The target is a DUF1573 domain-containing protein.

Target sequence: MKKTALLILLTIGSLLAHAQQPPAEGGAVLGFETAKIDLGKVSKDEPKIIKFVYSNTGTKPLLITNVDVSCGCIAPEWSKQPLLPDRQDAITVRFDPRTKQGYTLLSLYVKSNSANGLQIVRIQAEVE

Starting minibinder sequence: SIIYILARILFIIALIMRYAKRRGDKELYRYYYELLSYLLEEFYILGSESREGRRIFRAIRDFPERVVDN

Modelled complex:
């Protein structure tokens, strides 16, 4: 009786571990170090440079094809060259807070050839 | 149309944010700012695969801030 329960527990654990494995994909995979950067309090007169570090955790070269923004107050810059597997780079974002006041949450919509599709990263600030 | 409905929802949220800002209610302002931001993200996701959808997104993304500040 107890040997049968042990075998059931072992088989359930193996099934759960297998179901939790990410799908095997033979493509590029875009991974950001963090999806949200909080600048804290920011002066209106103080432009900010923010870097979103990303890596290619896939098996094919990663190409960022476009970065759209939720506000014209941020200007993204990114490499137009493919990023090889297991390498990292950054999207550099210039933030001009002069038109902002108080709580601010900004989004970047990052399009790529990544198997995981559209990625969204965010900047939070309290503009004084 | 669905774009018209979304624009009305964004306008209502912006009015609530303006109310909160005029009262100095920072928690209410932040709550609705975040709601607005997530709705714009969903709108972008739904429309981002067409040139027309991206154009419409750019046209409406700044509208709520103009409501809040006036």
């Amino acid at each position: 009786m107890k040997k049968t329960a042990l075998l059931i527990l072992l088989t359930i654990g193996s099934l759960l571990a297998h179901a939790q494995q990410p799908p095997a994909e033979g493509g590029a995979v875009l991974g950001f170090e963090t999806a949200k950067i909080d600048l804290g309090k920011v002066s209106k007169d103080e432009p900010k440079i923010i870097k979103f570090v990303y890596s290619n955790t896939g098996t094919k070269p990663l190409l960022i094809t476009n970065v759209d923004v939720s506000c014209g107050c941020i200007a993204p810059e990114w490499s137009k060259q493919p990023l090889l597997p297991d390498r990292q780079d950054a999207i550099t974002v210039r933030f001009d807070p002069r038109t902002k006041q108080g709580y601010t949450l900004l989004s970047l919509y990052v399009k790529s050839n990544s198997a995981n599709g559209l990625q969204i990263v965010r900047i939070q600030a309290e503009v004084e | 149309s669905i774009i018209y409905i979304l624009a009305r929802i964004l306008f209502i949220i912006a009015l609530i944010m303006r109310y909160a800002k005029r009262r100095g209610d920072k928690e209410l302002y932040r709550y609705y700012y975040e709601l607005l931001s997530y709705l714009l993200e969903e709108f972008y996701i739904l429309g981002s695969e067409s040139r027309e959808g991206r154009r419409i997104f750019r046209a409406i993304r700044d509208f709520p801030e103009r409501v809040v500040d006036n």

All structures and changes in binding described here were predicted by computation, and none was measured.

Trial 1 made the swap E34Q in the binder's second helix, and the variant was predicted to bind better than the starting design. Like the glutamate before it, Gln34 lay against the target's Tyr103 and hydrogen-bonded to it, so that contact did not need a charge. One turn along the helix, binder Ser37 gained a hydrogen bond to the backbone of target Leu105, which may account for the gain. The variant became the reference, the best design so far and the basis for the next swap.

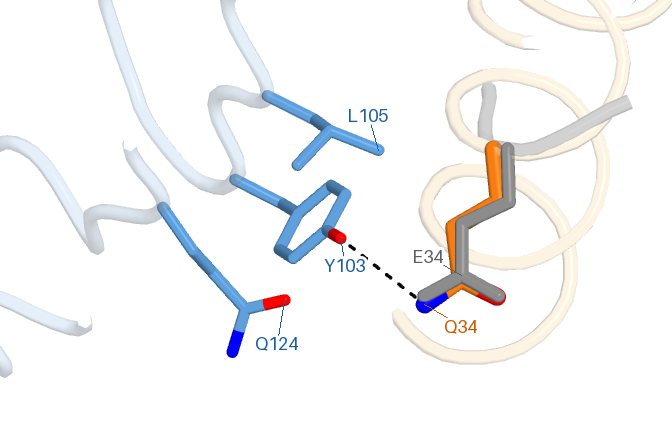
E34Q beside target Tyr103, Leu105 and Gln124, with the old side chain in gray, the new one in orange and target residues in blue. The close-ups each come from a single predicted structure, whose polar contacts are dashed; the description keeps to bonds found in a majority of the models.

Trial 2 combined Y33W and Y44W in the second helix with R54A in the third, and predicted binding was far worse. In the reference, Tyr33 rested on target Tyr103, Thr104 and Leu105, while Tyr44 hydrogen-bonded to target Asp68 and touched Tyr109, Lys111 and Leu118. Binder Arg54 sat near the like-charged target Lys111. The variant could not be placed reliably on the target. Perhaps the bulkier tryptophans did not fit, but no single swap could be blamed.

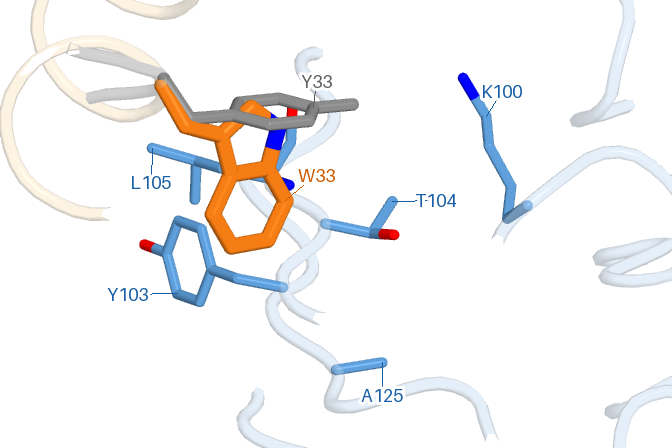
Y33W overlaid on the reference pose, with target Tyr103, Thr104 and Leu105.

In trial 3, K21E, R30N and F57P, one in each helix, gave a design predicted to bind far worse. Binder Lys21 had only grazed target Gln101, whereas Arg30 and Phe57 had leaned on target Tyr103 and Tyr109, respectively. No trustworthy pose emerged. Proline was a plausible culprit, since it removes the aromatic ring and tends to break helices, though it was not tested alone.

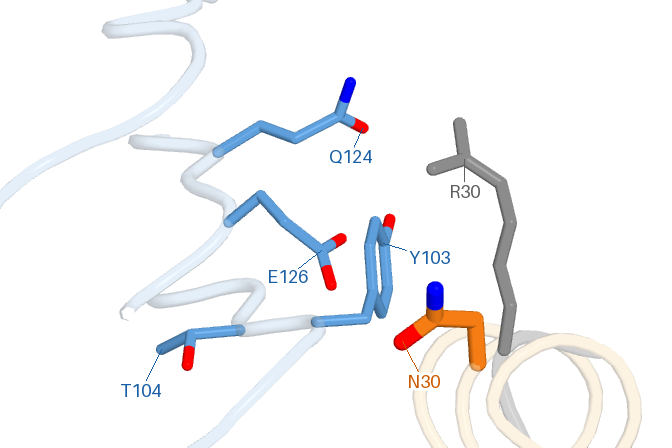
R30N superimposed on the reference pose, near target Tyr103, Gln124 and Glu126.

Trial 4 brought together R30M, Y33L and R61I, and this variant too was predicted to bind far worse. The first two swaps altered side chains lying against target Tyr103. The last replaced a third-helix arginine that had touched target Ser70 and hydrogen-bonded to the backbone of Val69, a bond isoleucine's side chain cannot make. The new binding arrangement was too uncertain to interpret.

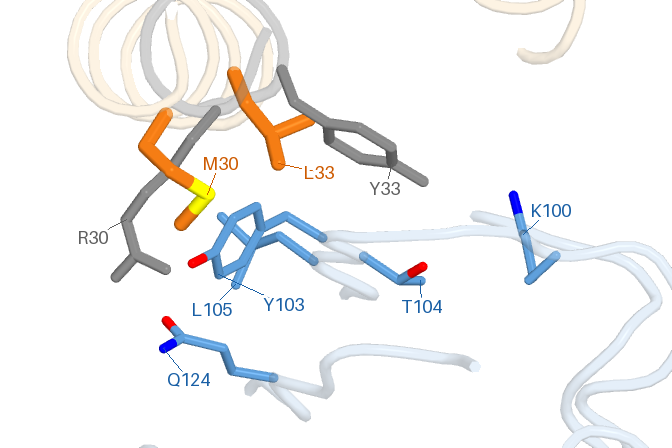
Y33L and R30M with target Tyr103, Thor104, Leu105 and Gln124.

With Q34E, E41D and I45R, all in the second helix, the design in trial 5 was predicted to bind better. Binder Asp41 kept the glutamate's salt bridge to target Arg122 and hydrogen bond to Ser107, and added a hydrogen bond to Tyr109. Binder Arg45 settled against target Ile120, which the isoleucine had only brushed. Position 34 returned to glutamate, still bonded to target Tyr103, and binder Ser37 lost its bond to the target backbone. The shorter acid may have suited the two target hydroxyls better, but the credit belonged to the set, and all three swaps entered the new reference.

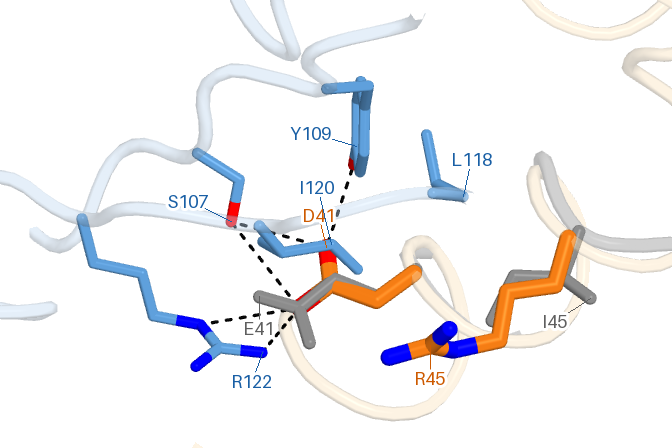
E41D and I45R among target Ser107, Tyr109, Leu118, Ile120 and Arg122.

Trial 6 tested R30L alone, and the prediction was for far worse binding. Leucine met target Tyr103 as arginine had. Nearby, binder Tyr33 gained a hydrogen bond to the backbone of target Leu105, while binder Ser37 lost touch with that residue. These modest changes did not explain so large a drop.

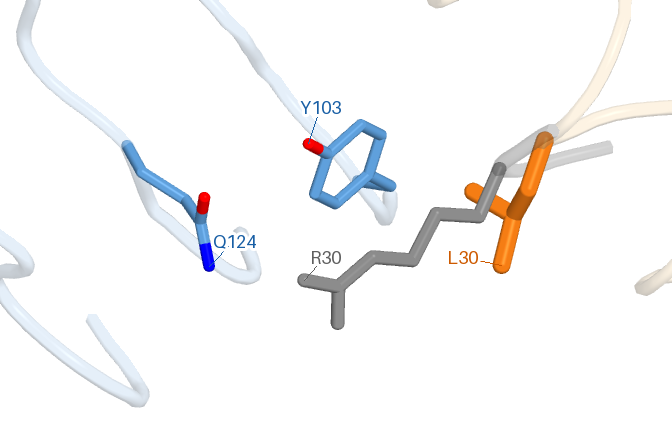
R30L next to target Tyr103 and Gln124.

Trial 7, Y33A, produced a design predicted to bind better. Alanine kept the contact with target Tyr103 but gave up Thr104 and Leu105. Elsewhere, binder Ser37 regained its hydrogen bond to the target's Leu105 backbone, Arg58 formed a salt bridge with target Asp68, and Arg61 reached target Cys71. Removing the large ring may have let both helices seat more closely, which would mean that a side chain can make contacts of its own while hindering others. Ala33 was carried forward in the new reference.

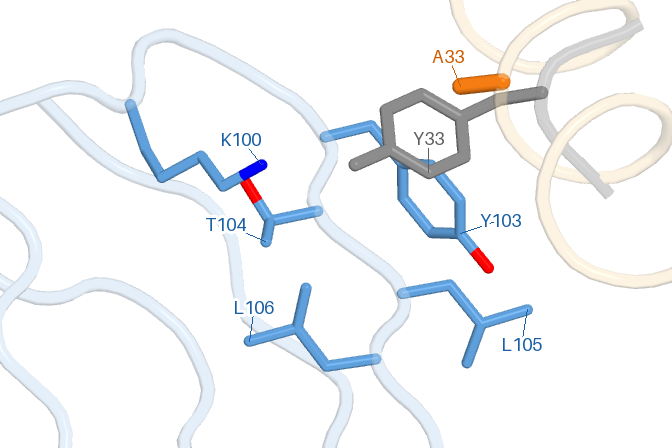
Y33A with target Tyr103, Thor104 and Leu105.

Trial 8 restored the longer acid with D41E, and the variant was predicted to bind worse. Glu41 retained the salt bridge to target Arg122 but made neither hydrogen bond to Ser107 or Tyr109. Binder Ser37 also lost its bond to the target backbone, and Tyr38 and Phe57 came away from target Arg122 and Ser70, respectively. Because the charge was unchanged, this single swap pointed to length: one extra methylene probably put the carboxylate out of register.

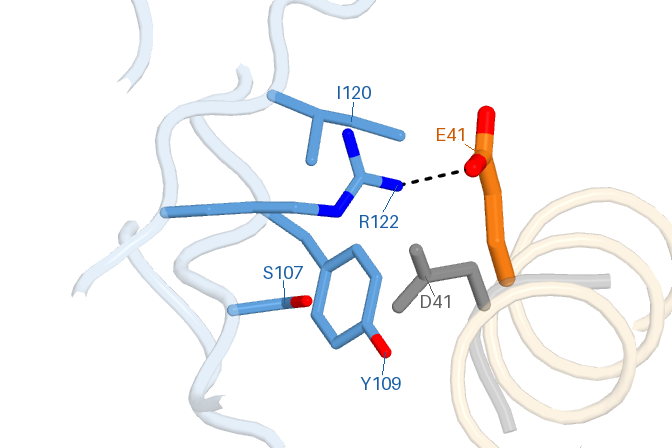
D41E facing target Ser107, Tyr109, Ile120 and Arg122.

For trial 9, the swaps were D41M, F57I and E65H, and modelled binding was far worse. Met41 lay on target Tyr109, Leu118 and Ile120 but could not replace the aspartate's polar bonds. Ile57 had no lasting contact where phenylalanine had met target Ser70 and Tyr109. His65 hydrogen-bonded to target Lys100 and the Ser70 backbone, replacing the glutamate's salt bridge to Lys100 and bond to Thr99. The whole binder shifted, taking its Arg30 and Ala33 off target Tyr103. New contacts from binder Lys21 and Lys26 apparently did not compensate.

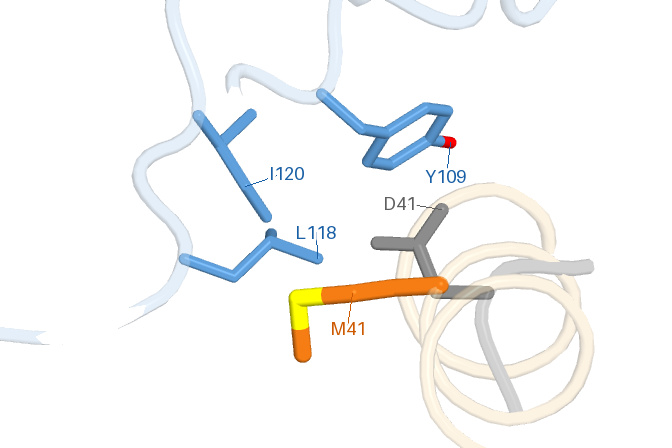
D41M with target Tyr109, Leu118 and Ile120, the old binder overlaid on the new pose.

A33M, in trial 10, was predicted to bind worse than the reference. Methionine touched target Tyr103 just as alanine had, but binder Ser37 lost its hydrogen bond to target Leu105, and Glu65 no longer rested against target Thr99. Together with trial 7, this suggested that bulk at position 33 interferes with the fit of other residues.

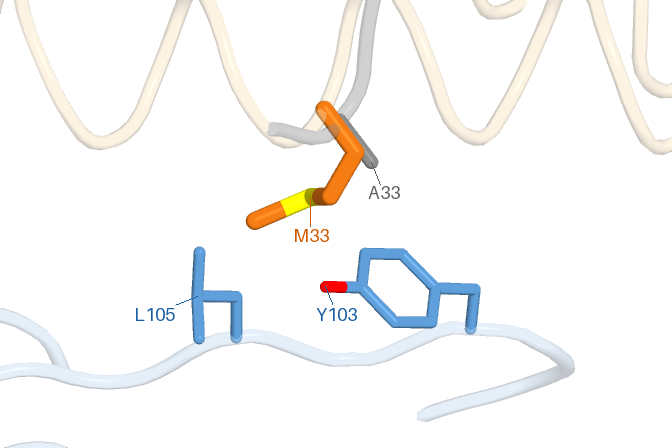
A33M beside target Tyr103 and Leu105.

Trial 11 introduced Y29A in the second helix, and predicted binding became worse. Binder Tyr29 had lain against target Tyr103, whereas alanine found no stable partner. Other contacts were reshuffled: target Lys111, for example, hydrogen-bonded to binder Tyr44 instead of Ser48. Unlike the ring at position 33, this one seemed to supply useful packing.

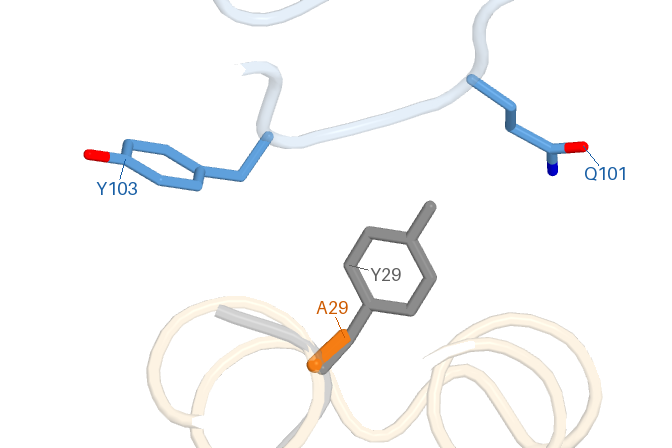
Y29A near target Gln101 and Tyr103.

Trial 12 joined Y4E, Y29F and D41E, giving a variant predicted to bind worse. Position 4, in the first helix, made no regular target contact before or after, and Phe29 preserved the packing against target Tyr103. Glu41 again lacked the hydrogen bonds to target Ser107 and Tyr109, with the same losses elsewhere as in trial 8. That resemblance made D41E the likeliest cause.

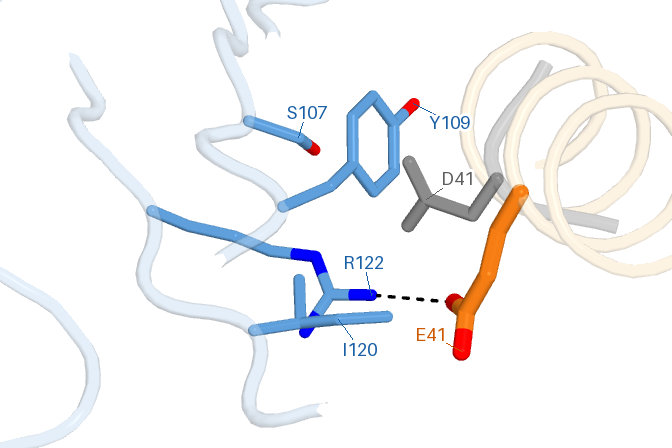
D41E and the surrounding target residues Ser107, Tyr109, Ile120 and Arg122.

After S37T in trial 13, the design was predicted to bind about as well as the reference. Threonine retains a hydroxyl, and it both touched target Leu105 and hydrogen-bonded to its backbone, as serine had. The extra methyl group appeared to be tolerated, and a new hydrogen bond from binder Ser48 to target Lys111 brought no evident benefit. The reference kept Ser37.

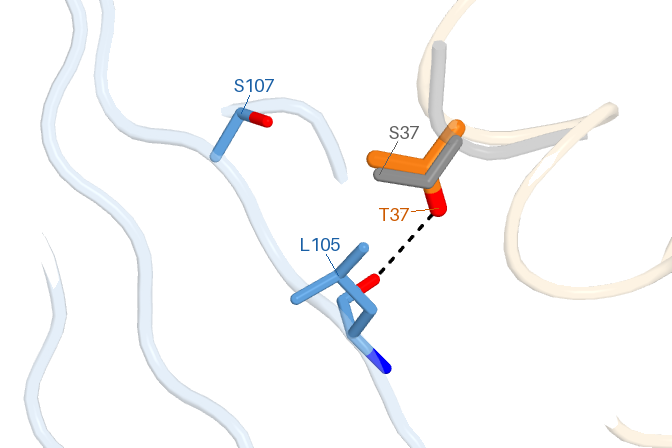
S37T alongside target Leu105 and Ser107.

Trial 14 tested Y29F by itself and left predicted binding essentially unchanged. Either ring sat against target Tyr103. Set beside the alanine result, this implied that the ring mattered and its hydroxyl was dispensable, and it strengthened the case against D41E in trial 12. Tyr29 stayed.

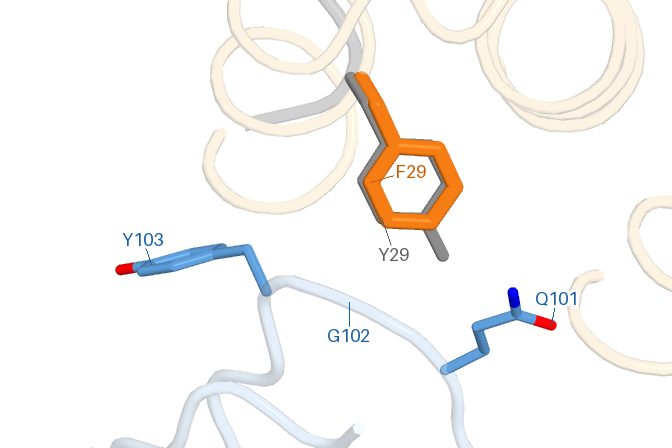
Y29F with target Gln101, Gly102 and Tyr103.

The swap in trial 15 was R61T, and the variant was predicted to bind far worse. Threonine still touched target Ser70 but lost the arginine's hydrogen bond to the Val69 backbone and its contact with Cys71. Along the third helix, binder Arg58 lost its salt bridge to target Asp68, and Asp62 and Glu65 lost their hydrogen bonds to target Gly72 and Thr99. The long arginine may have anchored this whole stretch.

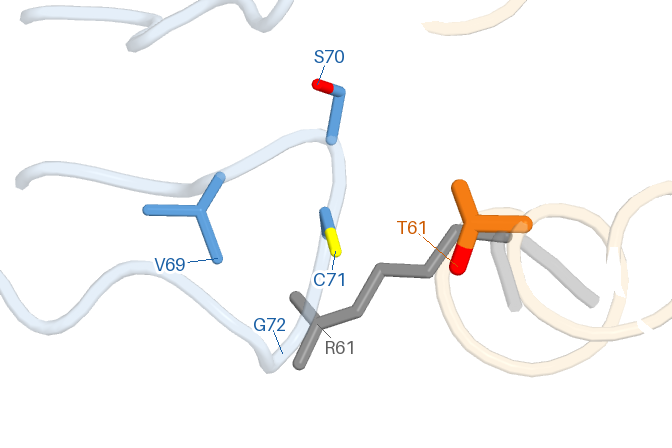
R61T opposite target Val69, Ser70, Cys71 and Gly72.

Trial 16 made the swap Y44K, for which far worse binding was predicted. Binder Tyr44 had hydrogen-bonded to target Asp68 while nestling against Tyr109 and Leu118. Lysine might in principle pair with that aspartate, yet no dependable complex was obtained. A flexible, charged chain was probably a poor substitute for a flat ring tipped with a hydroxyl.

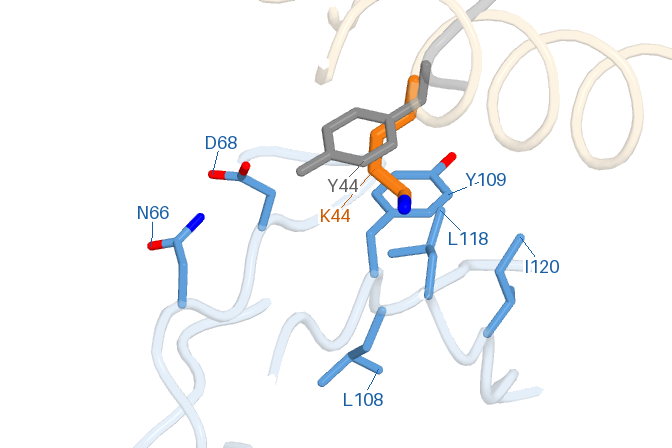
Y44K overlaid on the reference pose, with target Asp68, Tyr109 and Leu118.

In trial 17, D62G made little difference to predicted binding. Glycine gave up the aspartate's hydrogen bond to the backbone of target Gly72, and binder Arg61 and Glu65 lost their packing against target Cys71 and Thr99, respectively. These contacts apparently contributed little, which suggested that other losses lay behind the result of trial 15. The swap was not kept.

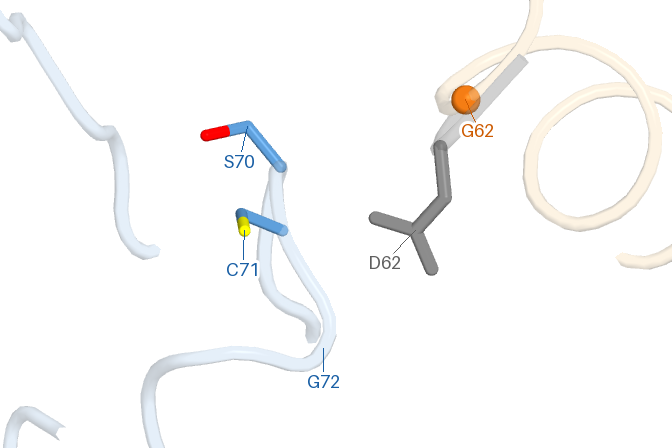
D62G near target Ser70, Cys71 and Gly72.

The best design overall was the reference from trial 7, which was predicted to bind far better than the start. It carried Y33A, E41D and I45R, the early E34Q having been reversed.

Final sequence: SIIYILARILFIIALIMRYAKRRGDKELYRYYAELLSYLLDEFYRLGSESREGRRIFRAIRDFPERVVDN

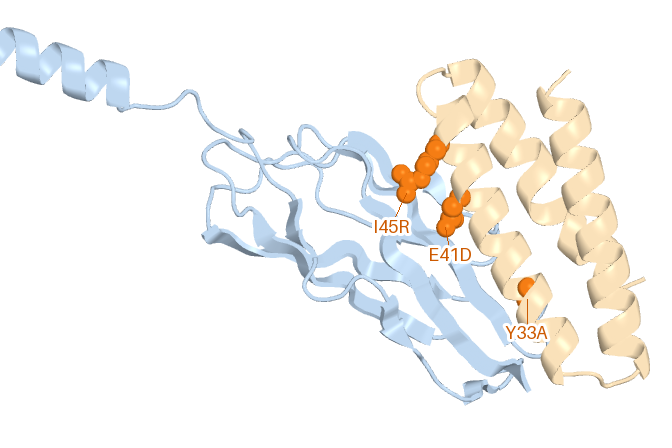
The final complex, with the target in pale blue, the binder in pale orange and side chains that differ from the start as orange spheres.

Taken together, the predictions favored a binder that laid its second helix along the target's strands and its third against the stretch from Asp68 to Gly72. Around target Tyr103, they favored an aromatic ring at binder position 29, arginine rather than leucine at 30, and a small residue at 33. Glutamate and glutamine both made the contact at 34, with glutamine ahead in the only direct comparison. Serine or threonine at 37 supplied a hydroxyl for the target's Leu105 backbone. Aspartate was preferred at 41, where it engaged target Ser107, Tyr109 and Arg122 together, and tyrosine at 44 combined packing with a hydrogen bond to target Asp68. Binder Arg45 was never tested alone and was not among the final contacts, so its value remained uncertain.

On the third helix, the predictions strongly favored arginine at 61, reaching the target backbone, while Asp62 was dispensable. Binder Phe57 and Glu65 looked useful, though they were changed only alongside other residues. The swaps to avoid, by these predictions, were those that added bulk at 33, lengthened the acid at 41, removed the ring at 29 or 44, or put a shorter, uncharged side chain in place of arginine at 30 or 61.